Q: The target is a bacterial ABC transporter Uup C-terminal domain-containing protein, possibly just one domain of it, and the binder is an 81-residue minibinder.

Target sequence: MLDNERLTRRGLLAEKEQRLRQLESSMQGDIHAVRLALEPFAPLHEIRPDQAAAQAVELAGKHAEYMGLREEIAALKRALGMAGN

Starting binder: MRRLTPEERRERREIVLEVLREMRERARRLLERKGEGRAELIESLVGIAGRVIRELARALGLPEDAERLEREARRAMRSLA

Predicted structure:
């Protein structure tokens, strides 16, 4: 692997790892929000189905991005000889 | 813990199903905007909708219905594929 290309891949890896940490934090917040939206079940009129549904679907979108990003990071680590570190 | 009347059970099932209908509609709109990674998004929707619906049913006192409602939620999301 050329030194330029290796340096570029290390920069890309750092960027993707930063994005992964941001997603993890954001998803934990969404999980908490979904739990709160579902928690007050008495009285039942306080349940907001539209809010709970919106938050759950938003979480699903982030989860799909998170799983894809993990695969990209693993591939970059393999190309750099970092797997298992 | 007080047992639910049949009317209370029906009302609570309706709340669970309303959440599922809202999730499916929002998921449909999200998938319409998705250019790449549609299959991955569907798998995430299936998993998360299933877990949310099961947890909601249990929290509403419907543990006997929870697994069936989860399977229904998973089917509803897969039908968007």
């Amino acid at each position: 692997m050329l030194d330029n290309e290796r340096l570029t891949r290390r920069g890309l890896l750092a960027e993707k790892e930063q994005r992964l940490r941001q997603l993890e934090s954001s998803m934990q917040g969404d999980i908490h929000a979904v739990r709160l939206a579902l928690e007050p079940f008495a009285p039942l009129h306080e349940i907001r189905p539209d809010q709970a549904a919106a938050q759950a679907v938003e979480l699903a979108g982030k989860h799909a991005e998170y799983m894809g990003l993990r695969e990209e990071i693993a591939a970059l680590k393999r190309a750099l000889g970092m797997a298992g570190n | 813990m007080r047992r639910l009347t049949p009317e209370e059970r029906r009302e609570r099932r309706e709340i669970v199903l309303e959440v599922l209908r809202e999730m499916r509609e929002r998921a449909r709109r999200l998938l319409e905007r998705k250019g790449e990674g549609r299959a991955e998004l569907i798998e995430s929707l299936v998993g998360i909708a299933g877990r949310v619906i099961r947890e909601l049913a249990r929290a509403l006192g419907l543990p006997e219905d929870a697994e069936r409602l989860e399977r229904e939620a998973r089917r509803a999301m897969r039908s968007l594929a």

Where do they meet?

A: The site is mostly helical and largely nonpolar. Binder helix 1 lies along target Leu44, Pro49, Asp50, Ala53, Ala54 and Val57, while helix 2 covers target Leu38, Ala56, Leu59, Ala60, His63 and Ala64. All structures and binding outcomes here are computed predictions, with no assay behind them. Each mutant is compared with the working design, meaning the best so far.

Q: What does Leu45Gln/Ile48Val do to the starting binder?

A: Predicted affinity falls sharply. On helix 2, Leu45 rests on target Ala60, and Ile48 on target Ala56, Leu59, Ala60 and His63. The mutant has no reliable pose, so its contacts are unknown. Added polarity and lost bulk could each loosen this patch, but their effects cannot be separated.

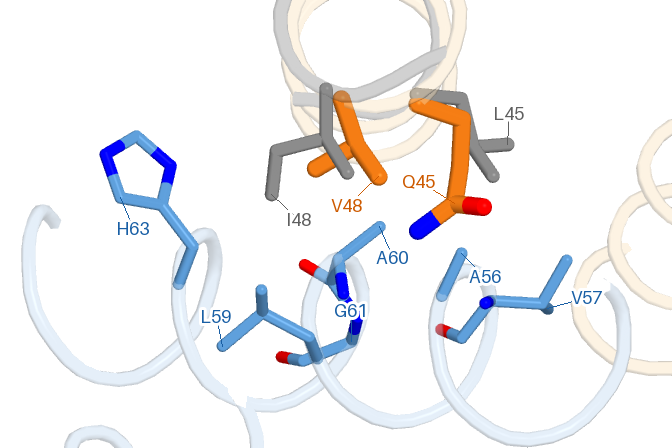
Leu45Gln/Ile48Val is overlaid on the earlier pose near target Ala56, Leu59, Ala60 and His63, with old side chains gray, new ones orange and target residues blue. Dashes in these pictures mark polar contacts in a single prediction; the description keeps to bonds found in a majority of the models.

Q: And Ser44Arg, on the same helix?

A: It underperforms badly in silico. Binder Ser44 fits against target Ala60, His63 and Ala64, hydrogen-bonding to His63 and the Ala64 backbone. With arginine, no dependable complex emerges. The long side chain probably cannot fit there or reproduce the short hydroxyl's bonds.

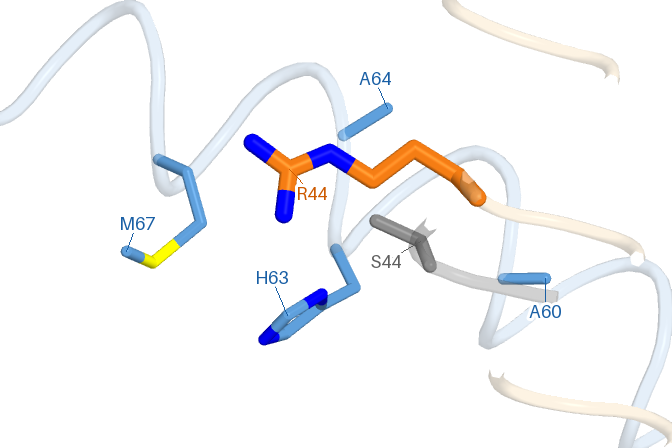
Ser44Arg is shown with target Ala60, His63, Ala64 and Met67.

Q: How about Ile15Trp/Arg26Tyr, on helix 1?

A: This mutant is predicted to bind more weakly. Binder Ile15 touches target Leu44, and binder Arg26 lies across target Ala53, Ala54 and Val57. Rigid aromatic rings may fit these spots less well, but the mutant's placement is uncertain and either substitution could be responsible.

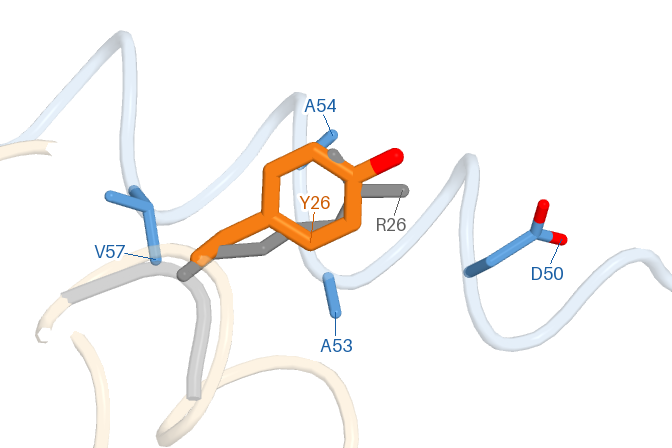
Arg26Tyr appears beside target Asp50, Ala53, Ala54 and Val57.

Q: What happens with Arg26Ser alone?

A: Predicted affinity falls, and the binding pose becomes unclear. Arginine has a long hydrocarbon stem that can cover nonpolar residues such as target Ala53, Ala54 and Val57. Serine likely lacks the reach to do the same.

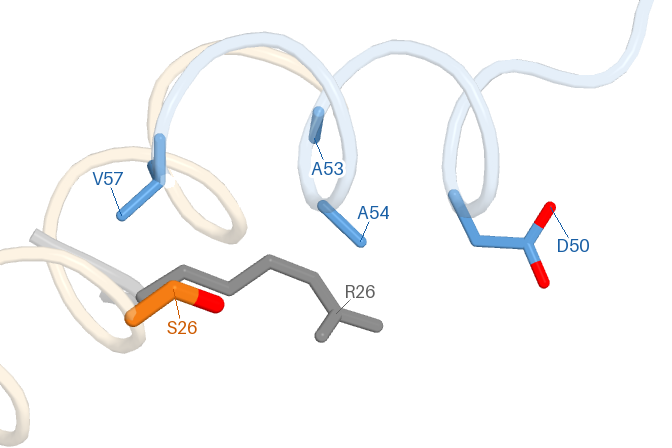
Arg26Ser is drawn with target Asp50, Ala53, Ala54 and Val57.

Q: Back on helix 2, how does Ile48Ala fare?

A: It underperforms in silico, with no trustworthy pose. The binder's isoleucine spans target Ala56, Leu59, Ala60 and His63, and a lone methyl group presumably leaves part of that surface uncovered.

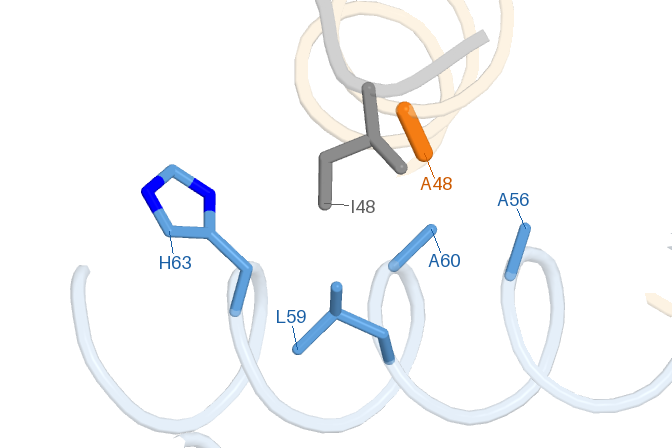
Ile48Ala is shown among target Ala56, Leu59, Ala60 and His63.

Q: And Leu45Glu?

A: It is predicted to bind far more weakly. The binder's leucine meets the methyl group of target Ala60, whereas the glutamate mutant cannot be placed reliably. Burying a carboxylate means stripping away its water, a cost this nonpolar spot probably cannot repay.

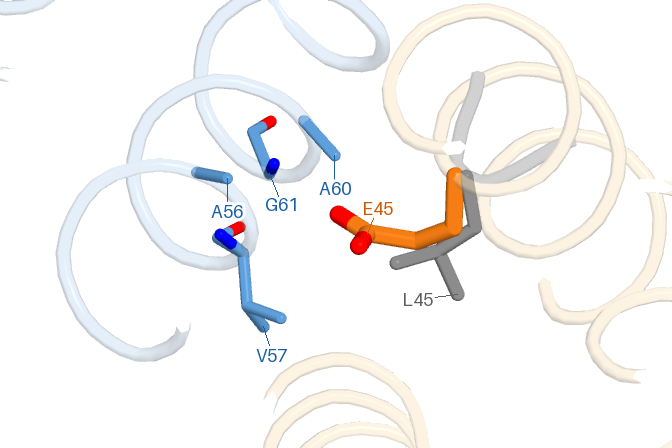
Leu45Glu is superimposed on the earlier pose beside target Ala56, Val57, Ala60 and Gly61.

Q: What about Glu18Gln, on helix 1?

A: Predicted affinity rises, and this mutant becomes the working design. Both side chains lie against target Pro49, so the contacts do not explain the gain. One possibility is that a neutral amide is better tolerated than a negative charge near target Asp50.

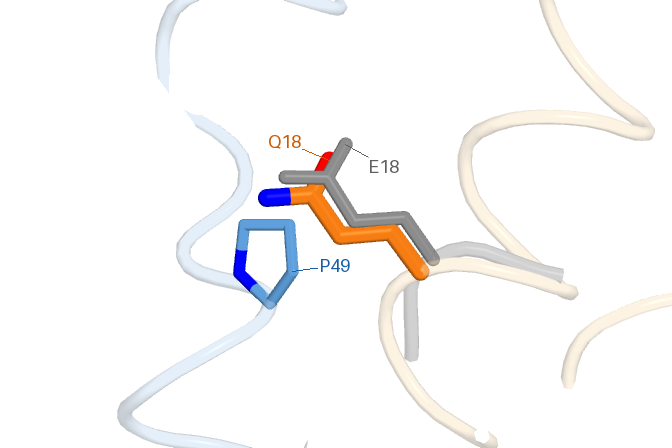
Glu18Gln appears next to target Pro49.

Q: With Gln18 in the binder, what does Glu22Lys/Leu45Glu do?

A: It underperforms by a wide margin in silico and has no clear pose. In the working design, binder Glu22 touches target Ala53 and binder Leu45 touches target Ala60. Leu45Glu is very damaging alone in the starting binder and may suffice here, so little can be concluded about the lysine.

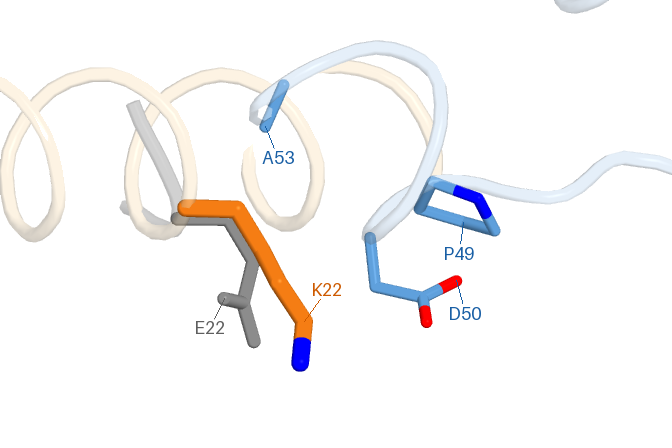
Glu22Lys is overlaid on the earlier pose near target Pro49, Asp50 and Ala53.

Q: How does Ile48Leu compare?

A: Predicted affinity falls steeply. Binder Ile48 here sits against target Leu59 and Ala60, and the leucine version has no convincing placement. The two residues have the same size and similar hydrophobicity but branch at different carbons, which suggests that this position depends on shape.

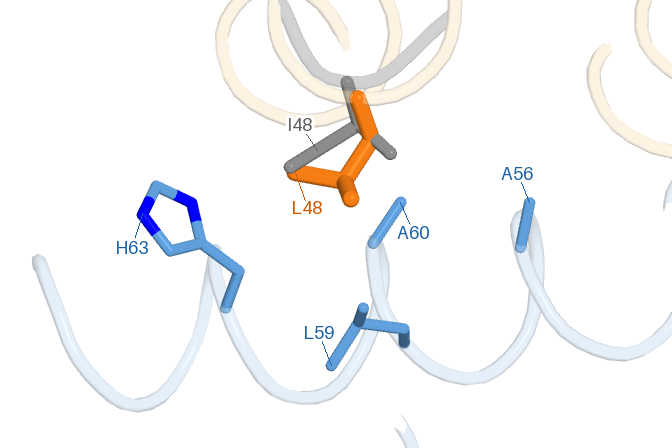
Ile48Leu is drawn with target Ala56, Leu59, Ala60 and His63.

Q: And Arg12Ala, early in helix 1?

A: The mutant is predicted to bind much more weakly. Binder Arg12 leans on target Leu44, and with alanine the complex is poorly defined. The substitution removes both a long stem and a positive charge, and either could matter to the interface or to the binder's own helix.

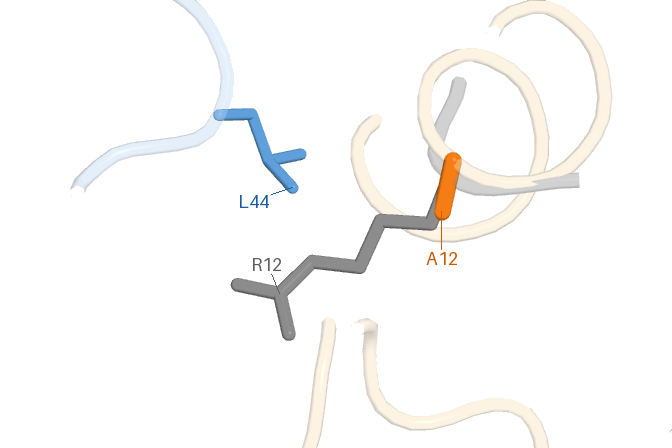
Arg12Ala is shown beside target Leu44.

Q: What does Arg26Ser do now that the binder carries Gln18?

A: It underperforms heavily in silico. Binder Arg26 still covers target Ala53, Ala54 and Val57 in the working design, and the serine mutant again lacks a reliable pose. Lost reach remains the likely cause.

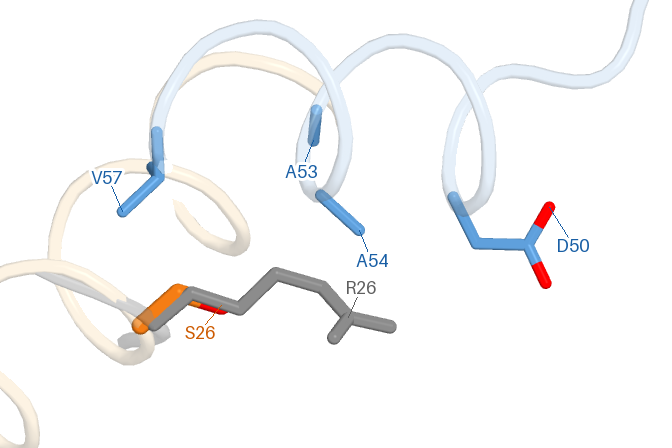
Arg26Ser appears with target Asp50, Ala53, Ala54 and Val57.

Q: What of Leu45Glu/Leu56Glu, both on helix 2?

A: Predicted affinity falls a long way, leaving no credible pose. Binder Leu45 and Leu56 meet target Ala60 and Leu38 respectively, so both substitutions put charge where nonpolar surfaces meet. Since Leu45Glu could account for the loss, the effect of Leu56Glu is unresolved.

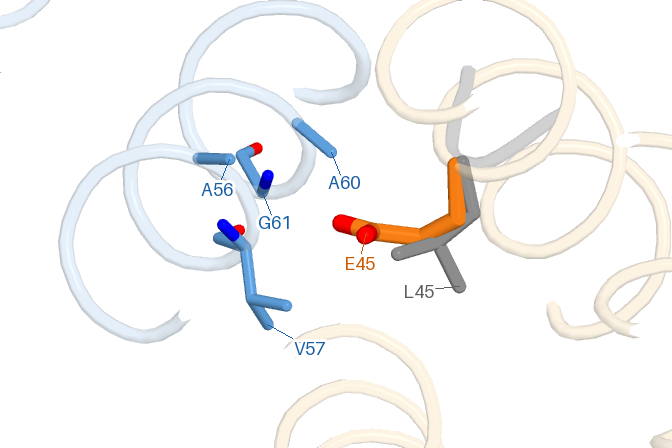
Leu45Glu is laid over the earlier pose with target Ala56, Val57, Ala60 and Gly61.

Q: How does Val19Ala fare, on helix 1?

A: It outperforms the working design in silico and is kept alongside Gln18. Valine touches target Pro49 and Ala53, while alanine reaches only Pro49. Elsewhere, binder Ile15 gains target Pro49, and binder Leu60 gains target Leu44. Binder Arg12, Gln18 and Arg26 lose their respective contacts with target Leu44, Pro49 and Ala53. The benefit may come from this resettling, or from alanine suiting a helix better than beta-branched valine does.

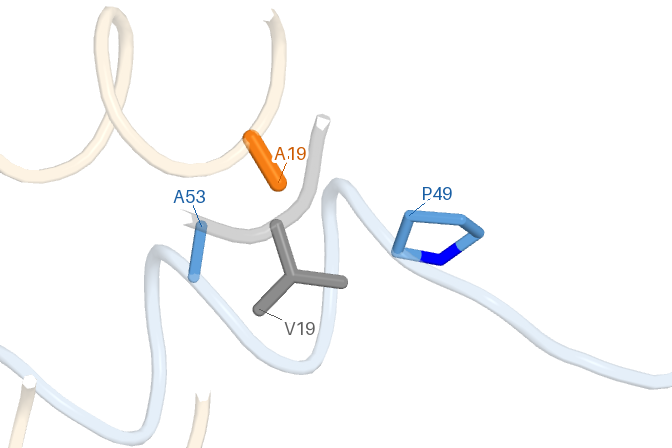
Val19Ala is shown with target Pro49 and Ala53.

Q: Further along that helix, what about Leu30Lys?

A: Predicted affinity is about the same, so the substitution is not kept. The leucine only grazes target Val57 and Gly61. Lysine forms a salt bridge with target Glu58, while binder Glu22 loses contact with target Asp50. An ion pair at the rim competes with water, which may be why it adds so little.

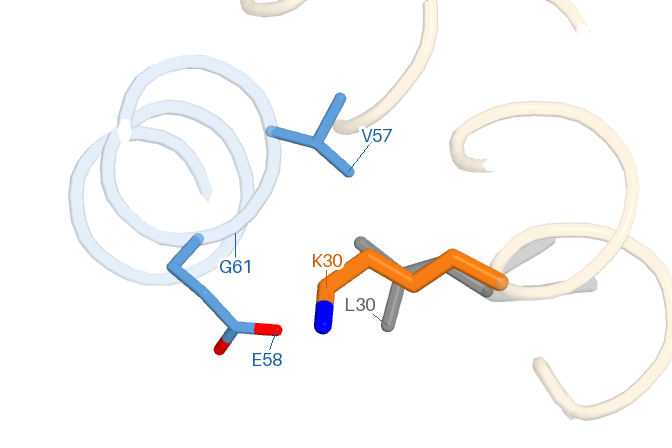
Leu30Lys is drawn near target Val57, Glu58 and Gly61.

Q: And Arg26Ser/Leu56Phe?

A: This pair is predicted to bind far more weakly. Binder position 26 keeps target Val57 but loses Ala54. Phenylalanine retains the leucine's contacts with target Leu38 and Pro49 and adds Ile47, while binder Leu60 parts from target Leu44. Arg26Ser is the natural suspect given its earlier results, though the ring may contribute too.

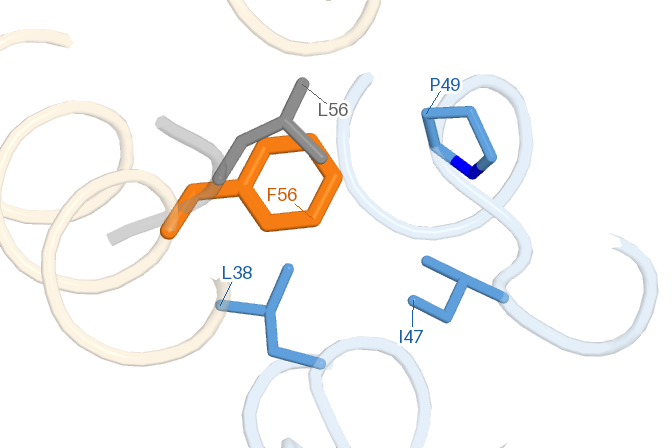
Leu56Phe appears among target Leu38, Ile47 and Pro49.

Q: What does Ala19Leu/Glu40Arg do, with one substitution on each helix?

A: Predicted affinity rises, and both enter the working design. Binder Leu19 extends from target Pro49 to Ala52 and Ala53. Where binder Glu40 only brushes target Ala64, arginine lies along target Ala64, Met67 and Gly68 and forms a salt bridge with Glu71. Binder Gln18 and Arg26 regain target Pro49 and Ala53, while binder Ile15, Val52 and Leu60 lose target Pro49, Ala56 and Leu44, respectively.

Leucine, like alanine, favors a helix, and it covers more surface. Arginine adds packing and a complementary charge. Both are plausible contributors, but neither is tested alone.

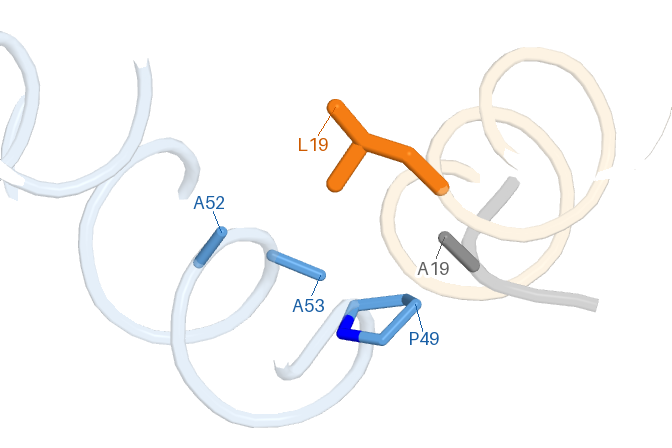
Ala19Leu is shown against target Pro49, Ala52 and Ala53.

Q: From there, how does Glu22Tyr do?

A: It performs about equally in silico and is not carried forward. The binder's glutamate touches target Asp50, and tyrosine keeps that contact while adding target Pro49. The extra contact may be too exposed to count for much.

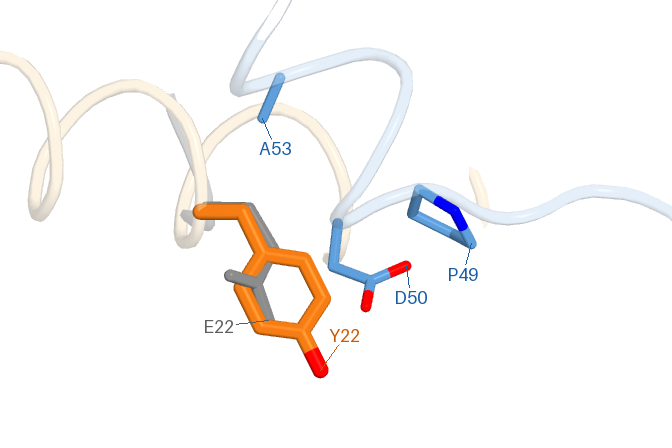
Glu22Tyr is drawn with target Pro49, Asp50 and Ala53.

Q: And Glu22Leu?

A: Predicted affinity barely moves, so the binder keeps Glu22. Leucine also reaches target Pro49 as well as Asp50. With acidic, aromatic and aliphatic side chains faring alike, this position seems tolerant.

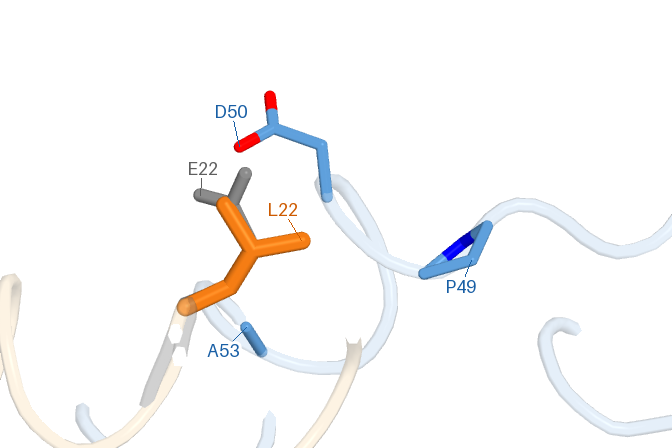
Glu22Leu appears beside target Pro49, Asp50 and Ala53.

Q: What about Leu41Phe, on helix 2?

A: It is predicted to bind about as tightly, and the working design stands. Leucine touches target Ala64, whereas the ring meets target Ala60 and Gly61, and binder Leu45 loses target Val57. This looks like an even trade of nonpolar contacts.

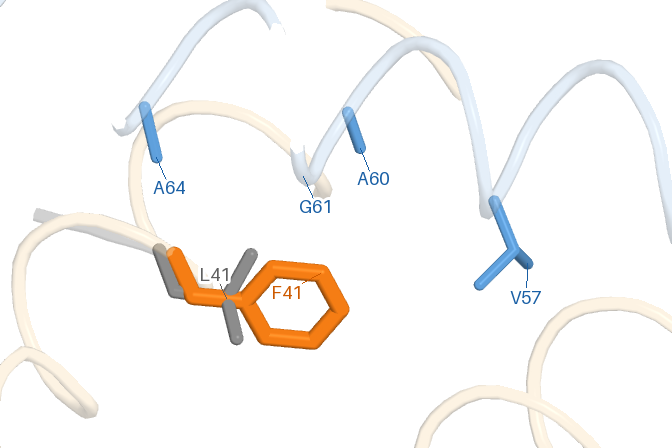
Leu41Phe is shown with target Val57, Ala60, Gly61 and Ala64.

Q: Which design is best overall?

A: The one carrying Glu18Gln/Val19Leu/Glu40Arg relative to the starting binder, which it far outperforms in silico. Its interface is predicted with confidence.

Final binder: MRRLTPEERRERREIVLQLLREMRERARRLLERKGEGRARLIESLVGIAGRVIRELARALGLPEDAERLEREARRAMRSLA

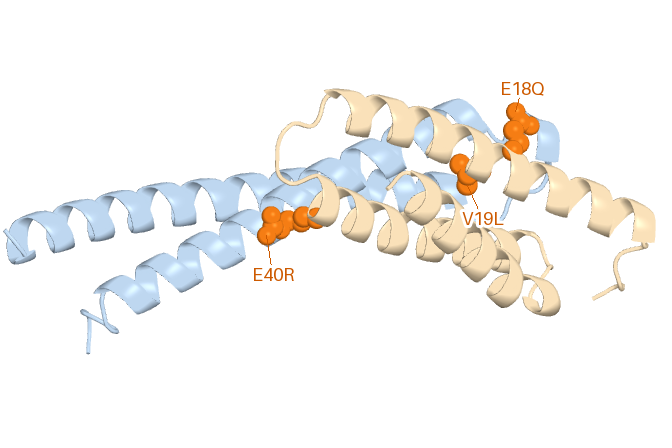
The whole final complex shows the target in pale blue and the binder in pale orange, with the Glu18Gln/Val19Leu/Glu40Arg side chains as orange spheres.

Q: So what does this target want from a binder?

A: The predictions favor a close nonpolar fit to its alanine-rich helical surface. On binder helix 2, that means a small hydrogen-bonding serine at 44 for target His63 and Ala64, leucine at 45 over target Ala60, and isoleucine specifically at 48. On helix 1, they favor long arginines at 12 and 26, neutral glutamine over glutamate at 18, and a helix-friendly residue at 19 facing target Pro49. Leucine there does best when paired with arginine at 40, which reaches target Glu71.

They disfavor glutamate at binder position 45, arginine at 44, shrinking or reshaping Ile48, and shortening Arg12 or Arg26. Binder positions 22, 30 and 41 accept the single substitutions tried, but new contacts there bring no clear predicted gain.